# Fitting a helical minibinder to the strands of a VOC domain protein

A leucine on one of the target's strands marks this site, lying where the binder's second and third helices both reach it. The target is a VOC domain-containing protein from Cyanophyceae, and the design is a 70-residue minibinder. All structures and binding outcomes here are computed, and none comes from an assay.

Target sequence: MNNPPDSPFNYTEAFIALGTSNFDRSVQFYRQLLQQEPNPYLADVYAEFRLINLKLGLFCPKESHRDEFSDSRGSGMSICFEVESLEKALEHWSEIGYGARGEISQASHGPEIYIYDPDGNRLIFHQSTAKTNPFR

Starting binder sequence: NSIEEAKARIREMFSDSDLEEALERLMAWLNEAAREIEEAGISEEERRRRRERLAERALRTARRILYIQN

This is the structural model for those sequences.
């Protein structure tokens, strides 16, 4: 575990909080994607998943704030996953039935695929050229 | 007992909020997790450690709900 960097405001944790108007569908998406049950899981309120170095929290916004979270497609944020085998990731997505809006692109450092969650948040899956690459 | 202390603290944290449904869902989750600890086939020392970790997680979750939802 790395020590946090020096910072002018001294924080103890950073995590991702996604407001979603599709709470049940978003929880199911990440449950199947990560093969992980959320913990805690508070129906229609909050669900937390553990990534390797980061927590991912899904929350249901208050009605007064719902419009702020209704469309993430233009947000500019992505969750990026470095994977050992993009081929295995593709097989997984096919098995769980989520239609991928991804495209495979060749880059100087390996292929990548984009997947969008139910709110349009972008997930990028990338495989390094330093290891085996099924698209080479 | 650390679970009961956490419940009391959480109820106080939510006392001025309009998040009654969130509080009820959090308490339901906490009660079920605590029940699983009491029913597990583990030593009393391990049971105590798990109660402490659960209490800490419950308090952290309560704080996150309060500031994320506001």
């Amino acid at each position: 575990m790395n020590n946090p960097p020096d910072s002018p405001f001294n924080y103890t944790e950073a995590f991702i909080a996604l407001g979603t108007s599709n709470f049940d569908r978003s929880v199911q998406f990440y449950r199947q994607l990560l093969q992980q049950e959320p913990n805690p899981y508070l129906a229609d309120v909050y669900a937390e998943f553990r990534l390797i170095n980061l927590k991912l929290g899904l929350f249901c916004p208050k009605e007064s704030h719902r419009d702020e979270f209704s469309d993430s497609r233009g947000s500019g944020m992505s969750i990026c996953f470095e994977v050992e085998s993009l081929e295995k990731a593709l097989e997984h997505w096919s098995e769980i039935g989520y239609g991928a809006r991804g495209e495979i692109s060749q880059a100087s450092h390996g292929p990548e695929i984009y997947i969008y969650d139910p709110d349009g948040n972008r997930l990028i899956f990338h495989q390094s050229t330093a290891k085996t690459n099924p698209f080479r | 007992n650390s679970i009961e202390e956490a419940k009391a603290r959480i109820r106080e944290m939510f006392s001025d909020s309009d998040l009654e449904e969130a509080l009820e869902r959090l308490m339901a989750w906490l009660n079920e997790a605590a029940r699983e600890i009491e029913e597990a086939g583990i030593s009393e020392e391990e049971r105590r450690r798990r109660r402490e970790r659960l209490a800490e997680r419950a308090l952290r979750t309560a704080r996150r709900i309060l500031y994320i939802q506001n």

That leucine is target Leu42, with Pro40, Val45 and Tyr46 nearby. In the starting design, binder helix 2 lies along this stretch, while helix 3 continues across target Phe15 and Phe59 and forms salt bridges with target Glu13 and Glu48. Each variant is compared with the parent sequence, meaning the best design up to that point.

## Around target Leu42, Val45 and Asn39

The predicted outcome of D18W/I65M for engagement of the target is a loss. In the parent, binder Asp18 sits in a loop and only grazes target Lys62, while Ile65 on helix 3 rests against target Leu42 and Tyr46. The variant cannot be placed reliably on the target, so there are no new contacts to interpret, and neither mutation can be blamed alone. Both are dropped.

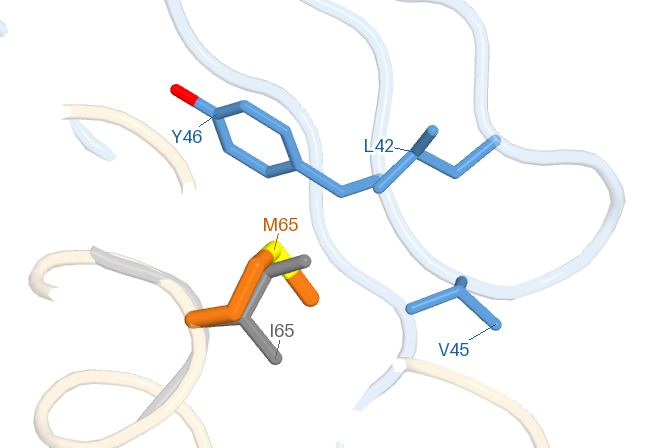
The I65M mutation, with the old side chain in gray, the new one in orange, and target Leu42, Val45 and Tyr46 in blue. Throughout, dashed lines are the polar contacts of just the one model drawn; the text counts only contacts that most of the models share.

Per the model, A22I probably impairs recognition of the target. This helix 2 position touches target Val45 as either alanine or isoleucine. Elsewhere, binder Arg25 and Gln69 gain polar contacts, and binder Trp29 loses its hydrogen bond to target Asn39. The bulkier, branched side chain may shift how the helix sits, though these mixed changes do not establish a cause. Ala22 stays.

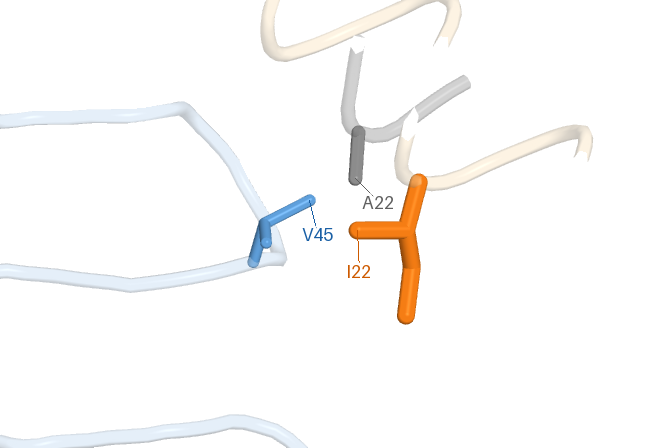
The A22I mutation beside target Val45.

R57Q is likely, relative to the parent sequence, beneficial for predicted binding. On helix 3, glutamine keeps the hydrogen bond that arginine makes to target Asn39. Binder Arg25 gains a salt bridge to target Asp44, while binder Trp29 and Asn70 lose hydrogen bonds to target Asn39 and Lys62, respectively. A neutral amide may suit the uncharged Asn39 better than a long, charged side chain does, but the contacts do not clearly explain the gain. R57Q is carried forward.

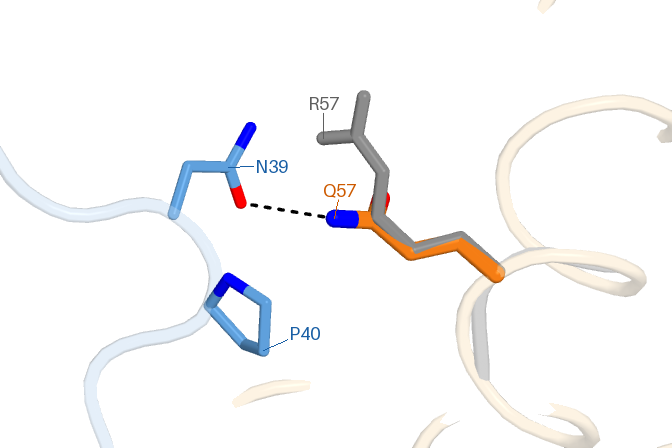
The R57Q mutation with target Asn39 and Pro40.

For E21L, the computed outcome is an improvement in target engagement. Glu21 on helix 2 has no stable partner, whereas leucine reaches target Val45. Binder Arg25 settles against target Ala43 and gives up its salt bridge to Asp44. Covering more of the valine with a nonpolar side chain plausibly outweighs that lost charge pair. E21L joins R57Q in the parent sequence.

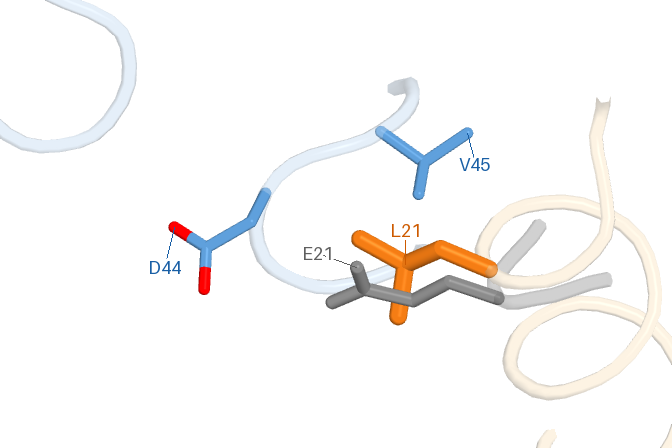
The E21L mutation near target Asp44 and Val45.

The model suggests that L26V/Q57N probably weakens recognition. Leu26 on helix 2 nestles against target Leu42, which valine hardly reaches, and asparagine at binder position 57 loses the hydrogen bond to target Asn39. A new contact between binder Ile65 and target Val45 does not compensate. Each mutation keeps the chemistry but shortens the side chain, so lost reach is a reasonable explanation, although their shares cannot be separated. Neither is kept.

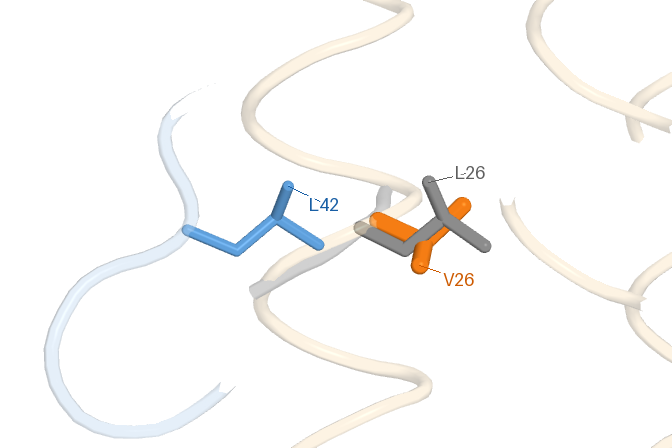
The L26V mutation facing target Leu42.

## The end of helix 3 and the target's phenylalanines

Against the parent sequence, Q69L is expected to be neutral for binding. Gln69, at the end of helix 3, hydrogen-bonds to the backbone of target Cys60 and leans on Lys62. Leucine trades these for contact with target Phe59, and binder Ala22 loses touch with target Val45. The nonpolar gain seems roughly to balance the losses, and Gln69 stays in the parent.

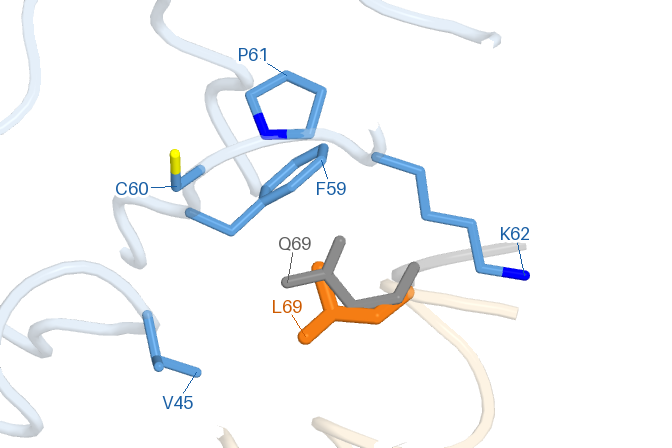
The Q69L mutation among target Val45, Phe59, Cys60, Pro61 and Lys62.

The modelled result of L26W/Y67E is a large loss of engagement. Tryptophan at binder position 26 still meets target Leu42, but binder Arg25 no longer does. On helix 3, Tyr67 lies against target Phe15, whereas glutamate finds no lasting contact. Binder Gln69 gains a backbone hydrogen bond to target Lys62. Crowding near Leu42, uncovering the Phe15 ring, or both could account for the result, and the pair is discarded.

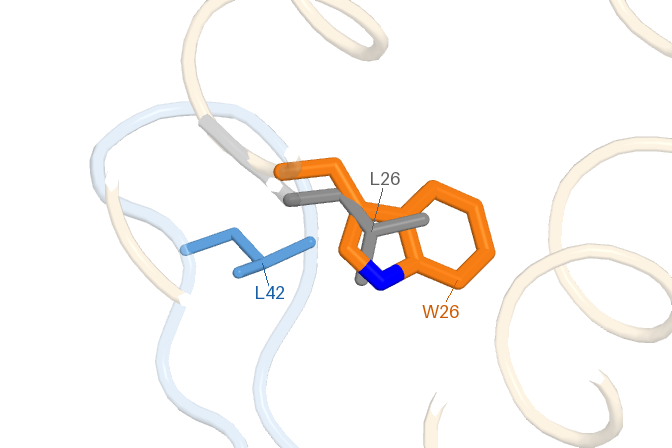
The L26W mutation next to target Leu42.

## Helix 2 at the target's Ala43 turn

According to the model, R25L probably impairs recognition. Binder Arg25 lies across target Leu42, Ala43 and Val45 and hydrogen-bonds to the Ala43 backbone. Leucine only skims these residues and has no side-chain donor. Binder Leu21 also loses target Val45, although binder Gln69 gains a hydrogen bond to that valine's backbone. Arginine appears to suit the turn by combining a long aliphatic stem with a polar tip, and it is retained.

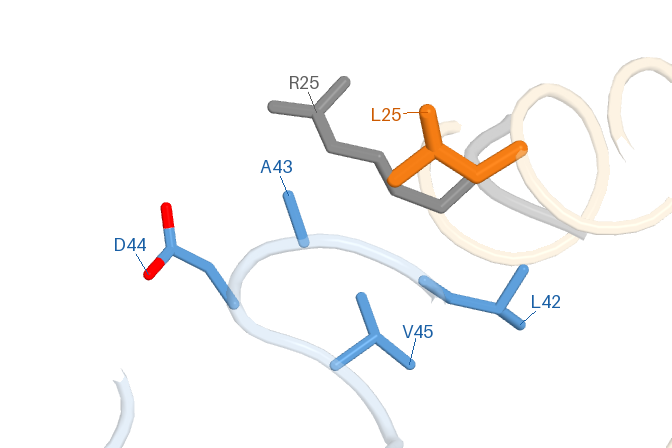
The R25L mutation with target Leu42, Ala43, Asp44 and Val45.

R25G is predicted to be detrimental to binding relative to the parent sequence. Glycine keeps only a faint contact with target Leu42, losing the rest of arginine's packing and its hydrogen bond, and it also tends to destabilize helices. Since helix-friendly leucine loses here too, the missing contacts are the simpler shared explanation. The parent is unchanged.

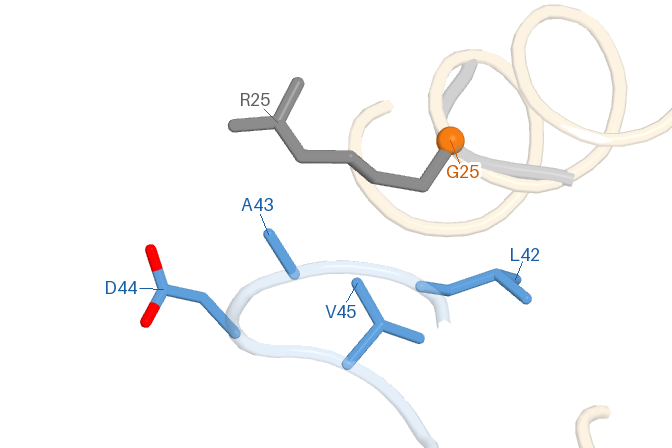
The R25G mutation beside the target stretch from Leu42 to Val45.

## Charged and polar positions

The predicted outcome of L19K for engagement is essentially no change. Binder Leu19, in the loop before helix 2, touches target Lys62, while lysine makes no steady contact. The salt bridge from binder Asp18 to Lys62 also disappears, and binder Ile65 picks up target Val45. Either the loop contributes little or the new packing offsets the loss. Leu19 is kept.

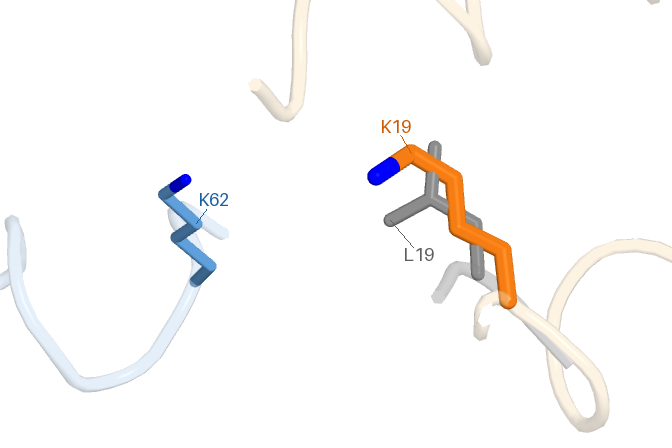
The L19K mutation near target Lys62.

Per the model, E12R probably leaves recognition intact. The position is on helix 1, and neither glutamate nor arginine holds a contact with the target, which presumably explains why reversing the charge matters so little. The mutation is not adopted.

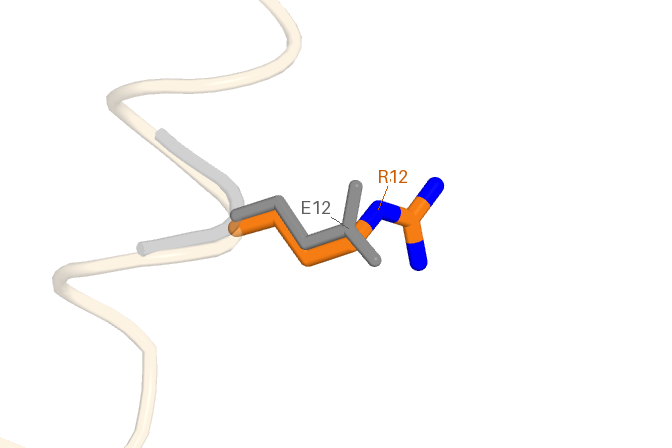
The E12R mutation, with no target residue close enough to be drawn.

Compared with the parent sequence, R64Q is likely neutral for computed binding. Arg64 on helix 3 forms salt bridges with target Glu13 and Glu48 and rests on Phe15, but it also sits near the like charge of target Lys55. Glutamine keeps the Phe15 contact and hydrogen-bonds to Glu13 and Lys55. Relief from repulsion may repay the lost salt bridges in this patch of mixed charge. Arg64 remains.

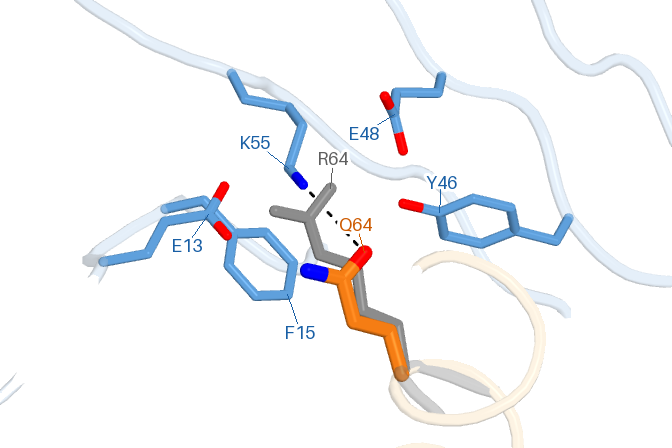
The R64Q mutation among target Glu13, Phe15, Tyr46, Glu48 and Lys55.

N70D yields no appreciable change in modelled engagement. The binder's terminal residue only brushes target Lys62 and His65, whether neutral or acidic, perhaps because a chain end is too mobile to hold a charge pair. Neighboring Gln69 gains contacts with target Phe59, Pro61 and Lys62 without evident benefit. The parent keeps Asn70.

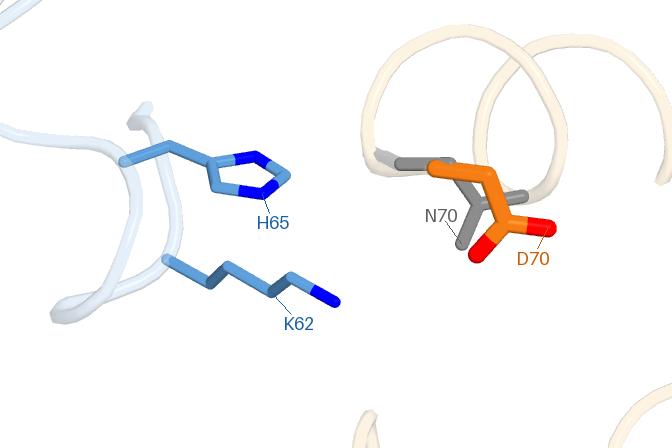
The N70D mutation with target Lys62 and His65.

The model indicates that E56A probably preserves recognition. Although it adjoins Gln57 on helix 3, position 56 has no persistent target contact as glutamate or as alanine, so removing the carboxylate appears to cost the interface nothing. It is not carried forward.

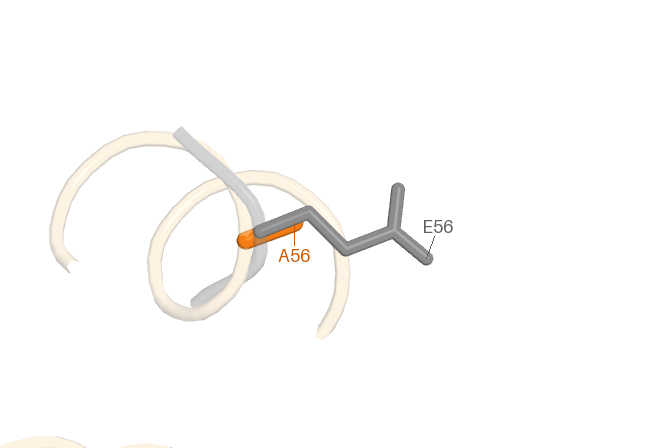
The E56A mutation, with no target residue within drawing range.

## Nonpolar surfaces at target Pro40 and Phe59

Relative to the parent sequence, W29M is expected to be strongly detrimental to binding. Trp29 on helix 2 spans target Pro40 and Leu42, whereas methionine keeps only Leu42. Aromatic rings stack well against proline, and a slim, flexible side chain probably cannot replace that broad face. The tryptophan's hydrogen bond to target Asn39 is already absent from the parent, which points to packing as its contribution. Trp29 stays.

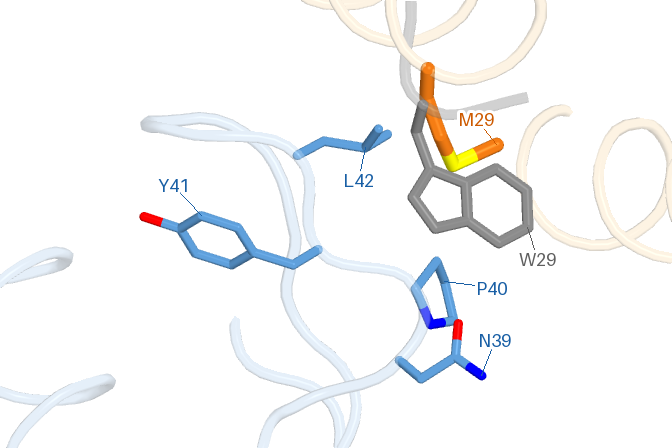
The W29M mutation with target Asn39, Pro40, Tyr41 and Leu42.

The computed outcome of I68L/Q69M for engagement is an improvement. At binder position 68 on helix 3, leucine keeps target Ala17 and Phe59 and exchanges Phe15 for Tyr46. At position 69, methionine gives up target Cys60 and Lys62 to lie against Val45 and Phe59. Binder Asp18 loses its salt bridge to target Lys62. The pair may form a more continuous nonpolar surface against the strands, but neither mutation is tested alone, and the neutral Q69L result suggests that hydrophobicity at 69 is not sufficient. Both are carried forward.

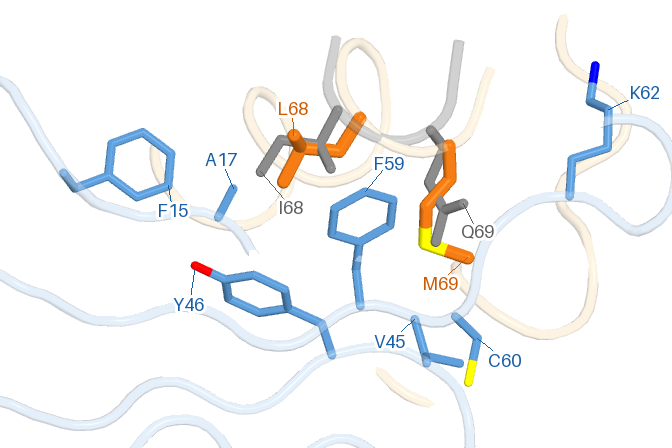
The I68L/Q69M mutations with target Phe15, Ala17, Val45, Tyr46, Phe59, Cys60 and Lys62.

## The interface as a whole

The best design carries E21L/R57Q/I68L/Q69M. It is predicted to bind far better than the starting design, and its interface is modelled with confidence.

Final binder sequence: NSIEEAKARIREMFSDSDLELALERLMAWLNEAAREIEEAGISEEERRRRRERLAEQALRTARRILYLMN

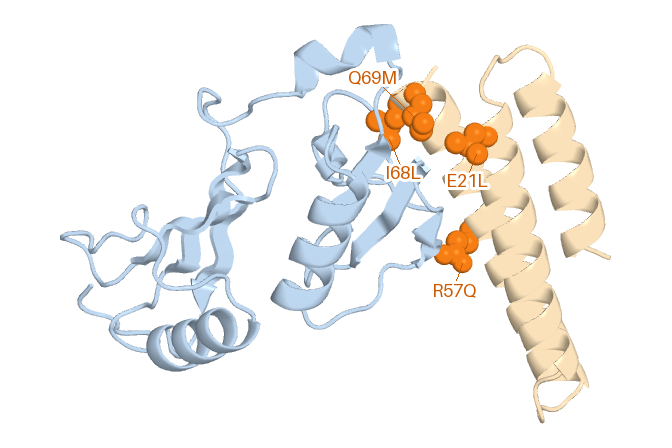
The whole final complex, with the target in pale blue, the binder in pale orange, and side chains that differ from the start as orange spheres.

The predictions favor broad nonpolar coverage of the target's strands, supported by polar groups long enough to reach their partners. On binder helix 2, that means a large aromatic at 29 over target Pro40 and Leu42, leucine at 26 against Leu42, and leucine at 21 with a small alanine at 22 against Val45. Binder position 25 favors arginine, which both packs and reaches the target's Ala43 backbone.

On helix 3, they favor glutamine at 57 for target Asn39, and leucine and methionine together at 68 and 69 over target Ala17, Val45, Tyr46 and Phe59. Binder Thr61, Ile65 and Tyr67 complete the surface, though none is varied alone. Binder position 64 accepts arginine or glutamine, and the charge changes tried at 12, 19, 56 and 70 make little predicted difference.

The predictions argue most clearly against giving up the ring of binder Trp29, and also against shortening Arg25 or enlarging Ala22 to isoleucine. With less certainty, because the mutations come in pairs, they discourage resizing Leu26, shortening Gln57, making Tyr67 acidic, or combining tryptophan at 18 with methionine at 65.